Substitutions in a minibinder against ParB

The target was the chromosome partitioning protein ParB from the Bacteroidota/Chlorobiota group.

Target sequence: MPVATRSLIVLGFLSLPLLARGQSYTGTGHAVRDGDTIRLLRDTGQIVQVDLYGIDAPELGQPYGVKAARAVRRAVFKKRVRAVAEGRDEDGRPLFVLRVDDQVLNEQLIRTGRAWWDRPRATRDDRLRRLEQQARADHRGLWAQPDPVPPWKWRAEKEGL

Starting binder sequence: MSDSKEVKRIIKLLSKLSYAEKKRLMEAILIALLGGIPPDDELPEDMSEDAEMAFYKIQALNEEELIDVKEKLQKMIEEDEKQ

In silico complex, binder last:
């Protein structure tokens, strides 16, 4: 982190230092925004947003979206969590692998049919691919629906207000 | 004052809820405005999916947005009580 005098001038041209790959937040699940976005209360008292790596959950207004959000809330609310940075989205914001109770939530959501494998950002993740294939074959969660629409197609059609 | 698309979506969603559901969400909003975390107990099992969606959306709002939603929801509750 540069010294205090730099923060006003360089915002336009420096790559903003975000959490480095492999660094982590530790704290408590504070709130759930949807099936792949949580708010974490760090042990430092700071509230941070944690977007889950390698998965794409249904939007809240999409079929199964509320159920996906509910599953995430049950897994993280008031529980100790560790979020480890693993890749970045298109805007350069970090994506996280989240551990809760010795399990990887990202994988659990795929395994139980609560999210799609986000292939563009996790192209070579054989574990997430296999977990999605199994969830599809077993008709788990959202895969029990007759024609589930992926969240990226749902977003492309955009909900009106 | 909040003009967010998210507030507008929440308001539309709240207008569909039953009286009991609106009062339940008002409780959640009031807890959030006091800096609290909604209680540990689960959402009521008889709560509709629309109400549950509103519950998650409200928890993502900042203070200004919460105040806006609270004001509008309170008016809806008062309208229901006139019946």
């Amino acid at each position: 982190m540069p010294v205090a005098t730099r923060s006003l001038i360089v915002l336009g041209f420096l790559s903003l230092p975000l959490l480095a790959r492999g660094q982590s937040y530790t704290g408590t699940g504070h709130a759930v925004r949807d099936g792949d976005t949580i708010r974490l209360l760090r042990d430092t008292g700071q509230i941070v947003q944690v977007d889950l790596y390698g998965i794409d959950a249904p939007e809240l207004g999409q079929p199964y979206g509320v159920k996906a959000a509910r599953a995430v809330r049950r897994a993280v609310f008031k529980k100790r969590v560790r979020a480890v940075a693993e890749g970045r989205d298109e805007d350069g914001r970090p994506l996280f692998v989240l551990r809760v109770d010795d399990q990887v939530l990202n994988e659990q959501l795929i395994r139980t049919g609560r999210a799609w494998w986000d292939r563009p950002r996790a192209t070579r993740d054989d574990r997430l691919r296999r977990l999605e294939q199994q969830a599809r074959a077993d008709h788990r969660g959202l895969w029990a629906q007759p024609d589930p629409v992926p969240p990226w197609k749902w977003r492309a059609e955009k909900e009106g207000l | 004052m909040s003009d967010s698309k998210e507030v507008k979506r929440i308001i539309k969603l709240l207008s569909k809820l039953s009286y009991a559901e609106k009062k339940r969400l008002m409780e959640a909003i009031l807890i959030a405005l006091l800096g609290g975390i909604p209680p540990d107990d689960e959402l009521p099992e008889d709560m509709s999916e629309d109400a549950e969606m509103a519950f998650y959306k409200i928890q993502a709002l900042n203070e200004e947005e919460l105040i806006d939603v609270k004001e509008k929801l309170q008016k809806m509750i008062e309208e229901d009580e006139k019946q």

Every structure and outcome described here was predicted by computer, and none was measured.

Step 1 made the substitution A60W in the binder's third helix, and the result was far superior to the start by the score. Alanine had reached only target Arg33, whereas tryptophan lay against Ala31, Val32, Arg33, Ile38 and Arg39 in the target's strands. Its broad ring probably covered surface that a methyl group left bare. Elsewhere, binder Glu49 gained a salt bridge to target Lys67, and binder Lys57 lost contact with target Leu60. A60W was carried forward.

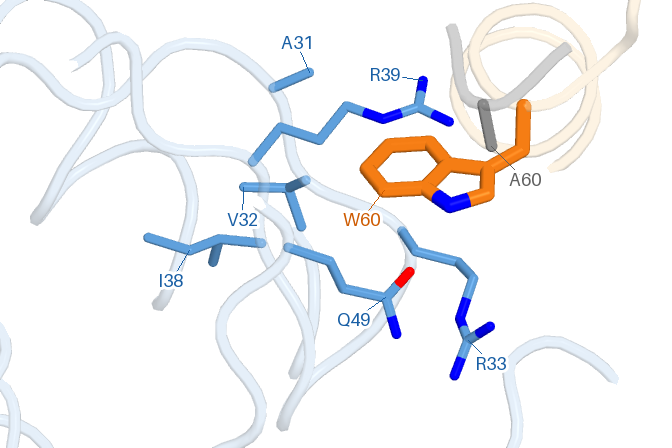
A60W, with the old side chain gray, the new one orange and target residues, including Val32, Arg33 and Arg39, blue. Dashes in these pictures mark polar contacts in a single prediction; only those that persist from model to model count as bonds in the text.

Step 2 combined E52T, F55Y and W60F, and scored as far inferior to the best design so far. Threonine still met target Val66 but lost the glutamate's salt bridge to target Arg70, and the new tyrosine only grazed target Arg73. The bridge from binder Glu49 to target Lys67 also disappeared. Phenylalanine kept the tryptophan's partners and added a backbone hydrogen bond to target Arg39, so the cost may have lain in the other changes, though none was isolated.

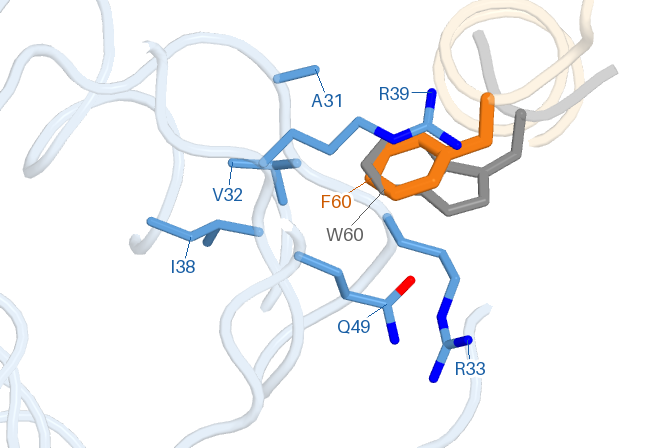
W60F beside target Ala31, Val32, Arg33, Ile38 and Arg39.

In step 3, W60M alone proved far inferior. Methionine reached target Arg33 and Arg39 but gave up Ala31, Val32 and Ile38. A slender, flexible chain apparently could not replace a flat ring on this patch.

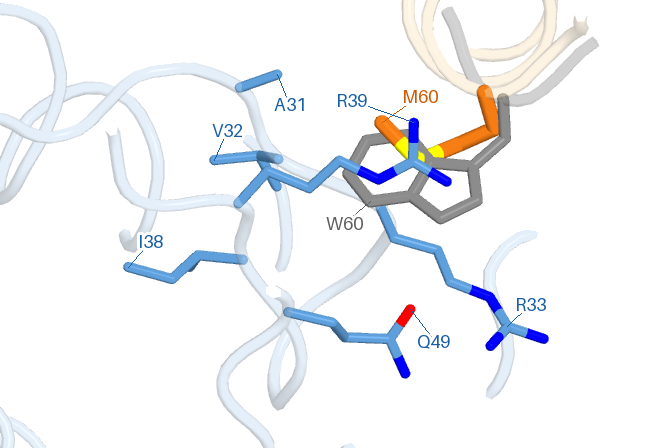
W60M with target Val32, Arg33, Ile38 and Arg39.

Step 4 brought E42Q, L43W and W60E together, for a far inferior score. In the binder's loop, position 42 had no stable contact in either form, while tryptophan at 43 lost the leucine's contact with target Arg73. Glutamate at 60 touched target Arg33 and formed a salt bridge with Arg39, but left the rest of the patch uncovered. Either loss could have contributed.

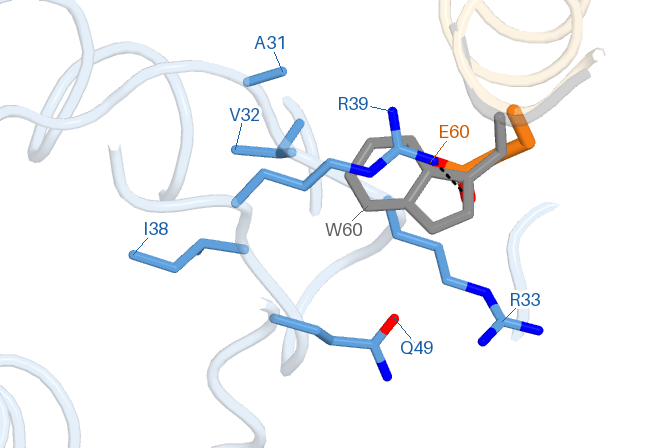
W60E near target Arg33, Ile38 and Arg39.

Step 5, with D41V, M53Q and W60Q, was far inferior by the score. Previously, binder Asp41 had brushed target Arg73 and Phe77, and binder Met53 had rested on target Leu60, Gly61 and Val66. The variant could not be placed reliably on the target, so its contacts were unknown. Making two hydrophobic interface residues polar was a plausible cause.

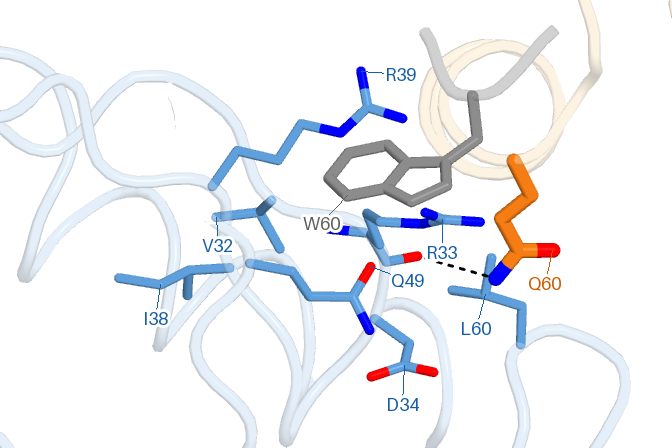
W60Q with target Val32, Arg33, Asp34 and Arg39.

Y56M, in step 6, gave an inferior score. Tyrosine in the binder's third helix had spanned target Leu60, Ala69 and Arg73, and methionine retained only the first two. Aromatic rings often lie well against arginine, so the missing Arg73 contact may explain the drop.

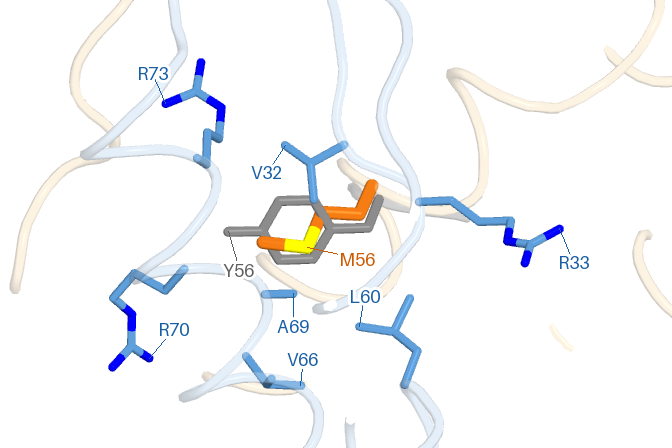
Y56M among target Leu60, Ala69, Arg70 and Arg73.

Step 7 tried Y56E, which was far inferior to the best design so far. No dependable arrangement of the complex emerged. The substitution removed the ring and put a charge where the tyrosine had met nonpolar target Leu60 and Ala69, probably a poor exchange despite the arginines nearby.

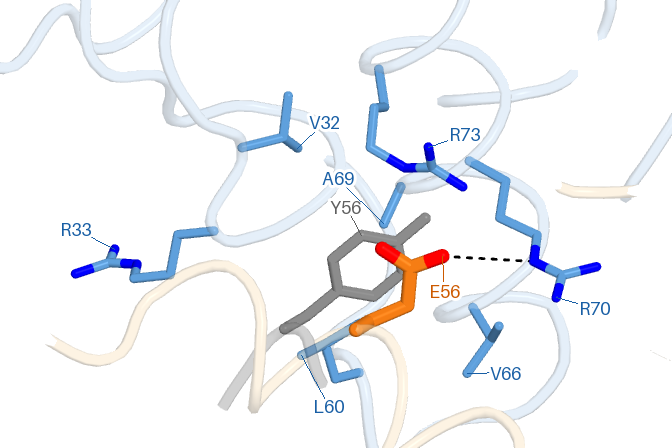
Y56E with target Leu60, Val66, Ala69 and Arg73.

The score for step 8, W60D, was far inferior. Aspartate formed salt bridges to both target Arg33 and Arg39, yet lost Ala31, Val32 and Ile38. Charged groups pay to shed water when they pair, and here matching the target's charge seemed worth much less than covering its surface.

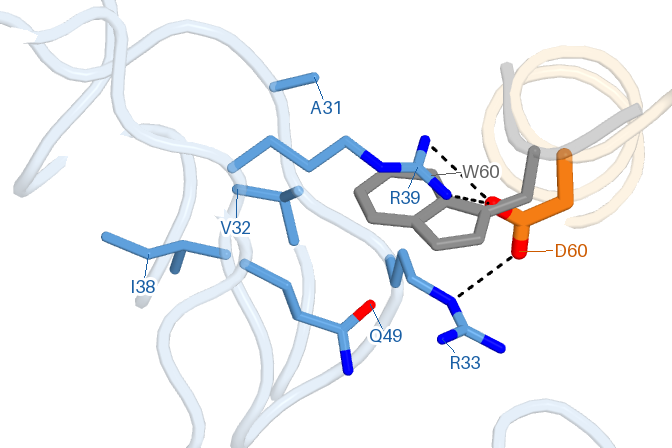
W60D beside target Arg33 and Arg39.

Step 9 introduced W60L and also came out far inferior. Like methionine, leucine met only target Arg33 and Arg39, and a new contact between binder Asp40 and target Arg73 did not compensate. This suggested that size and shape mattered at position 60 as well as hydrophobicity.

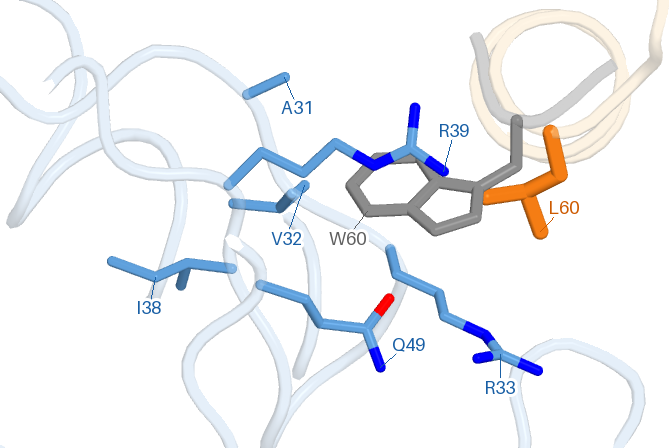
W60L with target Ala31, Arg33, Ile38 and Arg39.

In step 10, E49D left the score about level. The shorter acid in the third helix still touched target Val66, and its salt bridge moved from target Lys67 to Arg70. One ion pair seemingly stood in for another, and Glu49 was retained.

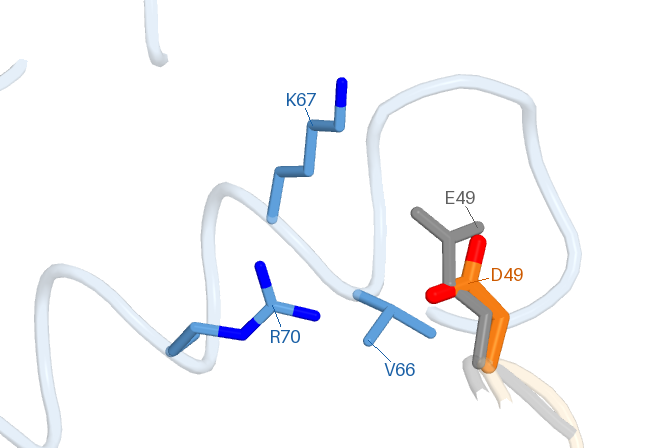
E49D near target Val66, Lys67 and Arg70.

Step 11 placed P44L in the binder's loop and was superior by the score. Proline had made no lasting contact, but leucine settled against target Arg73, and binder Asp41 gained a salt bridge to the same residue. Arginine offers both a hydrocarbon stem and a charged tip, and the loop now appeared to use both. The best design so far now carried A60W and P44L.

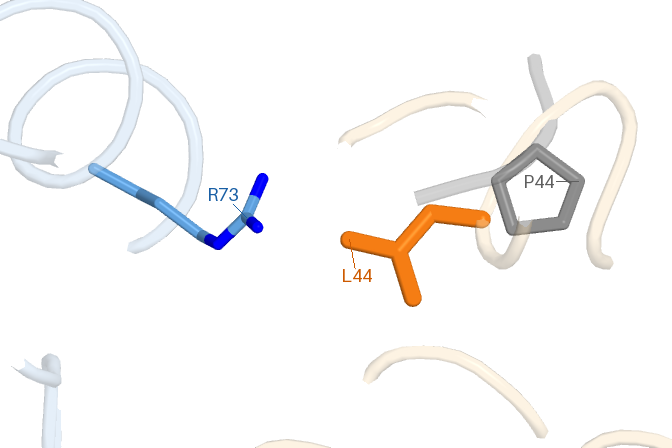
P44L beside target Arg73.

Step 12, L30R in the binder's second helix, made little difference to the score. Neither leucine nor arginine engaged the target consistently, which probably explained why a new charge was tolerated. It was not kept.

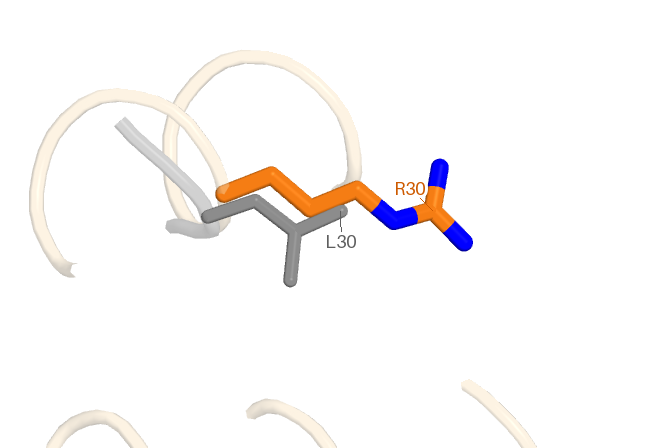
L30R, with no target residue close enough to draw.

With L34N in step 13, the score was again essentially unchanged. This second-helix position lacked a persistent target contact whether it was hydrophobic or polar, and the leucine stayed.

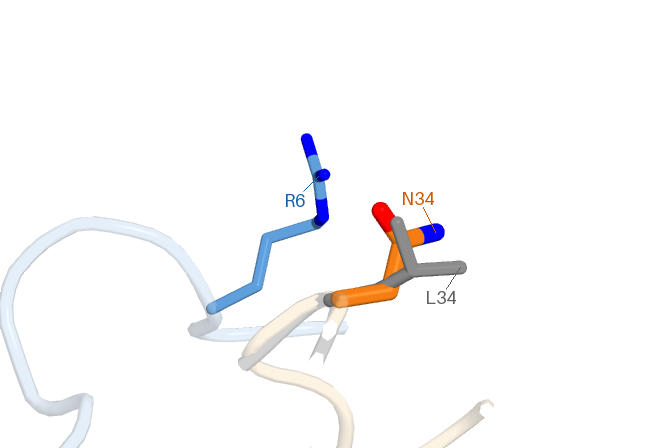
L34N, with the old binder laid onto the new pose and target Arg6 drawn.

Step 14 joined R9K, K16G and W60F, and scored on a par with the best design so far. In the first helix, binder Arg9 had been near the like charge of target Lys158, whereas its replacement had no regular contact, and position 16 had none before or after. Phenylalanine again covered the tryptophan's patch, and binder Ile37 gained contact with target Phe77. Another aromatic ring thus seemed workable at 60, although the accompanying substitutions could have masked a cost. None was carried forward.

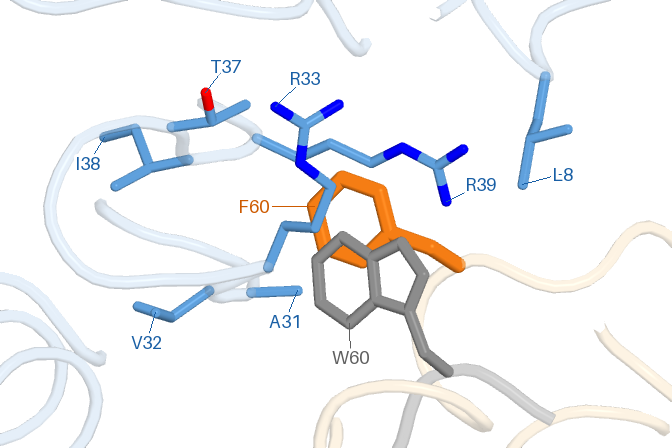
W60F among target Ala31, Val32, Arg33, Thr37, Ile38 and Arg39.

D41A, the substitution in step 15, was inferior by the score. Alanine still touched target Arg73 but could not form the aspartate's salt bridge. Neighbouring binder Asp40 also lost its bridge to target Lys78, while gaining contact with Phe77. In this loop, unlike at position 60, ion pairs appeared more valuable than the packing that replaced them.

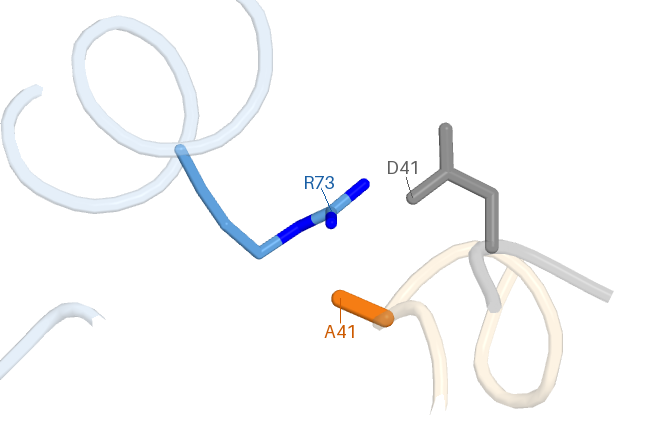
D41A next to target Arg73.

Step 16 combined G35T, I37T and Q59M, and the design scored as superior. Binder position 35 made no sustained contact in either form. At binder position 37, isoleucine had only skimmed target Lys78, whereas threonine sat against target His30 and Phe77. Methionine at 59 lost the glutamine's backbone hydrogen bond to target Arg39 and made only glancing contact with it.

Around these changes, binder Gly36 gained a backbone hydrogen bond to target His30, binder Phe55 met target Arg73, and binder Trp60 reached target Thr37. Binder Pro38 parted from target His30, and binder Met53 from target Gly61 and Val66. A better seated loop may have accounted for the gain, but no single substitution could be credited. All three were carried forward.

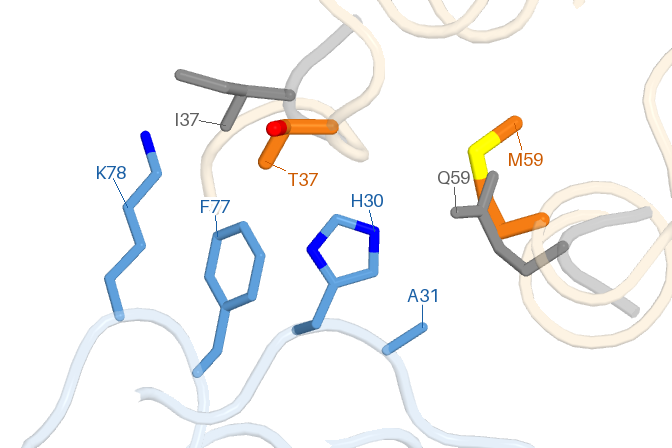
I37T and Q59M with target His30, Ala31, Phe77 and Lys78.

Step 17 tested E49D on this new background, and the score hardly moved. The salt bridge again switched from target Lys67 to Arg70, suggesting that either acid could find a partner on the target's helix. Glu49 remained.

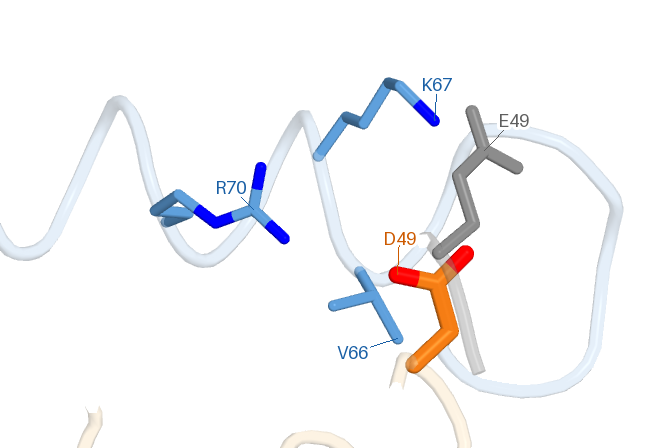
E49D with target Val66, Lys67 and Arg70.

In step 18, W60Q was far inferior to the best design so far. Tryptophan had covered target Ala31, Val32, Arg33, Thr37, Ile38, Arg39 and Gln49, with a backbone hydrogen bond to Arg39. Glutamine hydrogen-bonded to target Arg39 and the backbone of Val32, but lay against only Arg33. Those polar bonds apparently could not repay the lost coverage.

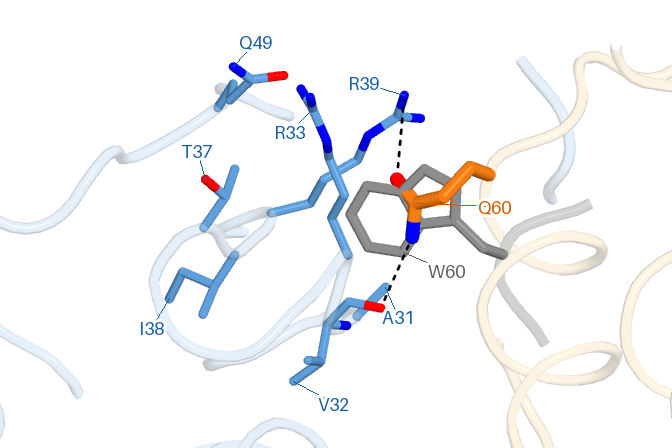
W60Q among target Val32, Arg33, Thr37, Arg39 and Gln49.

The best design overall came from step 16 and carried G35T, I37T, P44L, Q59M and A60W. It was far superior to the start by the score, and its interface was predicted with confidence.

Final binder sequence: MSDSKEVKRIIKLLSKLSYAEKKRLMEAILIALLTGTPPDDELLEDMSEDAEMAFYKIMWLNEEELIDVKEKLQKMIEEDEKQ

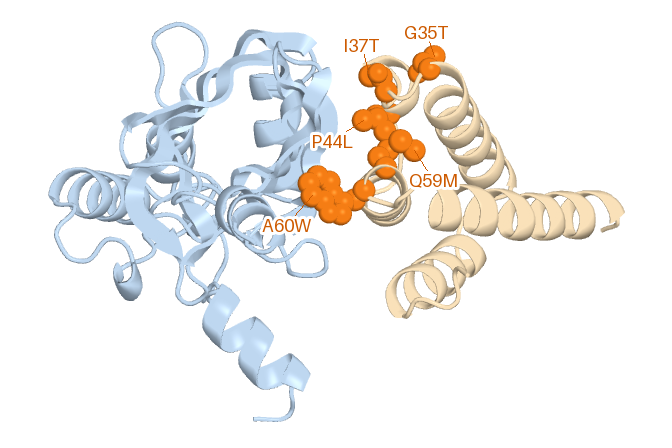
The whole final complex, with the target pale blue, the binder pale orange and side chains that differ from the start as orange spheres.

Against this target, the predictions favored above all a large aromatic residue at binder position 60, spread over the target's strands around Val32, Arg33, Ile38 and Arg39. Tryptophan had the clearest support, with phenylalanine a possible alternative. They also favored tyrosine at 56, against target Leu60, Ala69 and Arg73, and a loop that engaged that arginine through both Leu44 and Asp41. Either acid served at binder position 49. Less certain, because they were never changed alone, were binder Thr37 against target His30 and Phe77, binder Glu52 paired with target Arg70, and the hydrophobic binder residues Met53 and Phe55.

The changes to avoid, by these predictions, were small, aliphatic, amide or acidic side chains at 60, loss of the ring at 56, and loss of the charge at 41. Although this face of the target was rich in arginine and lysine, acids were favored only alongside the aromatic contacts and did not substitute for them.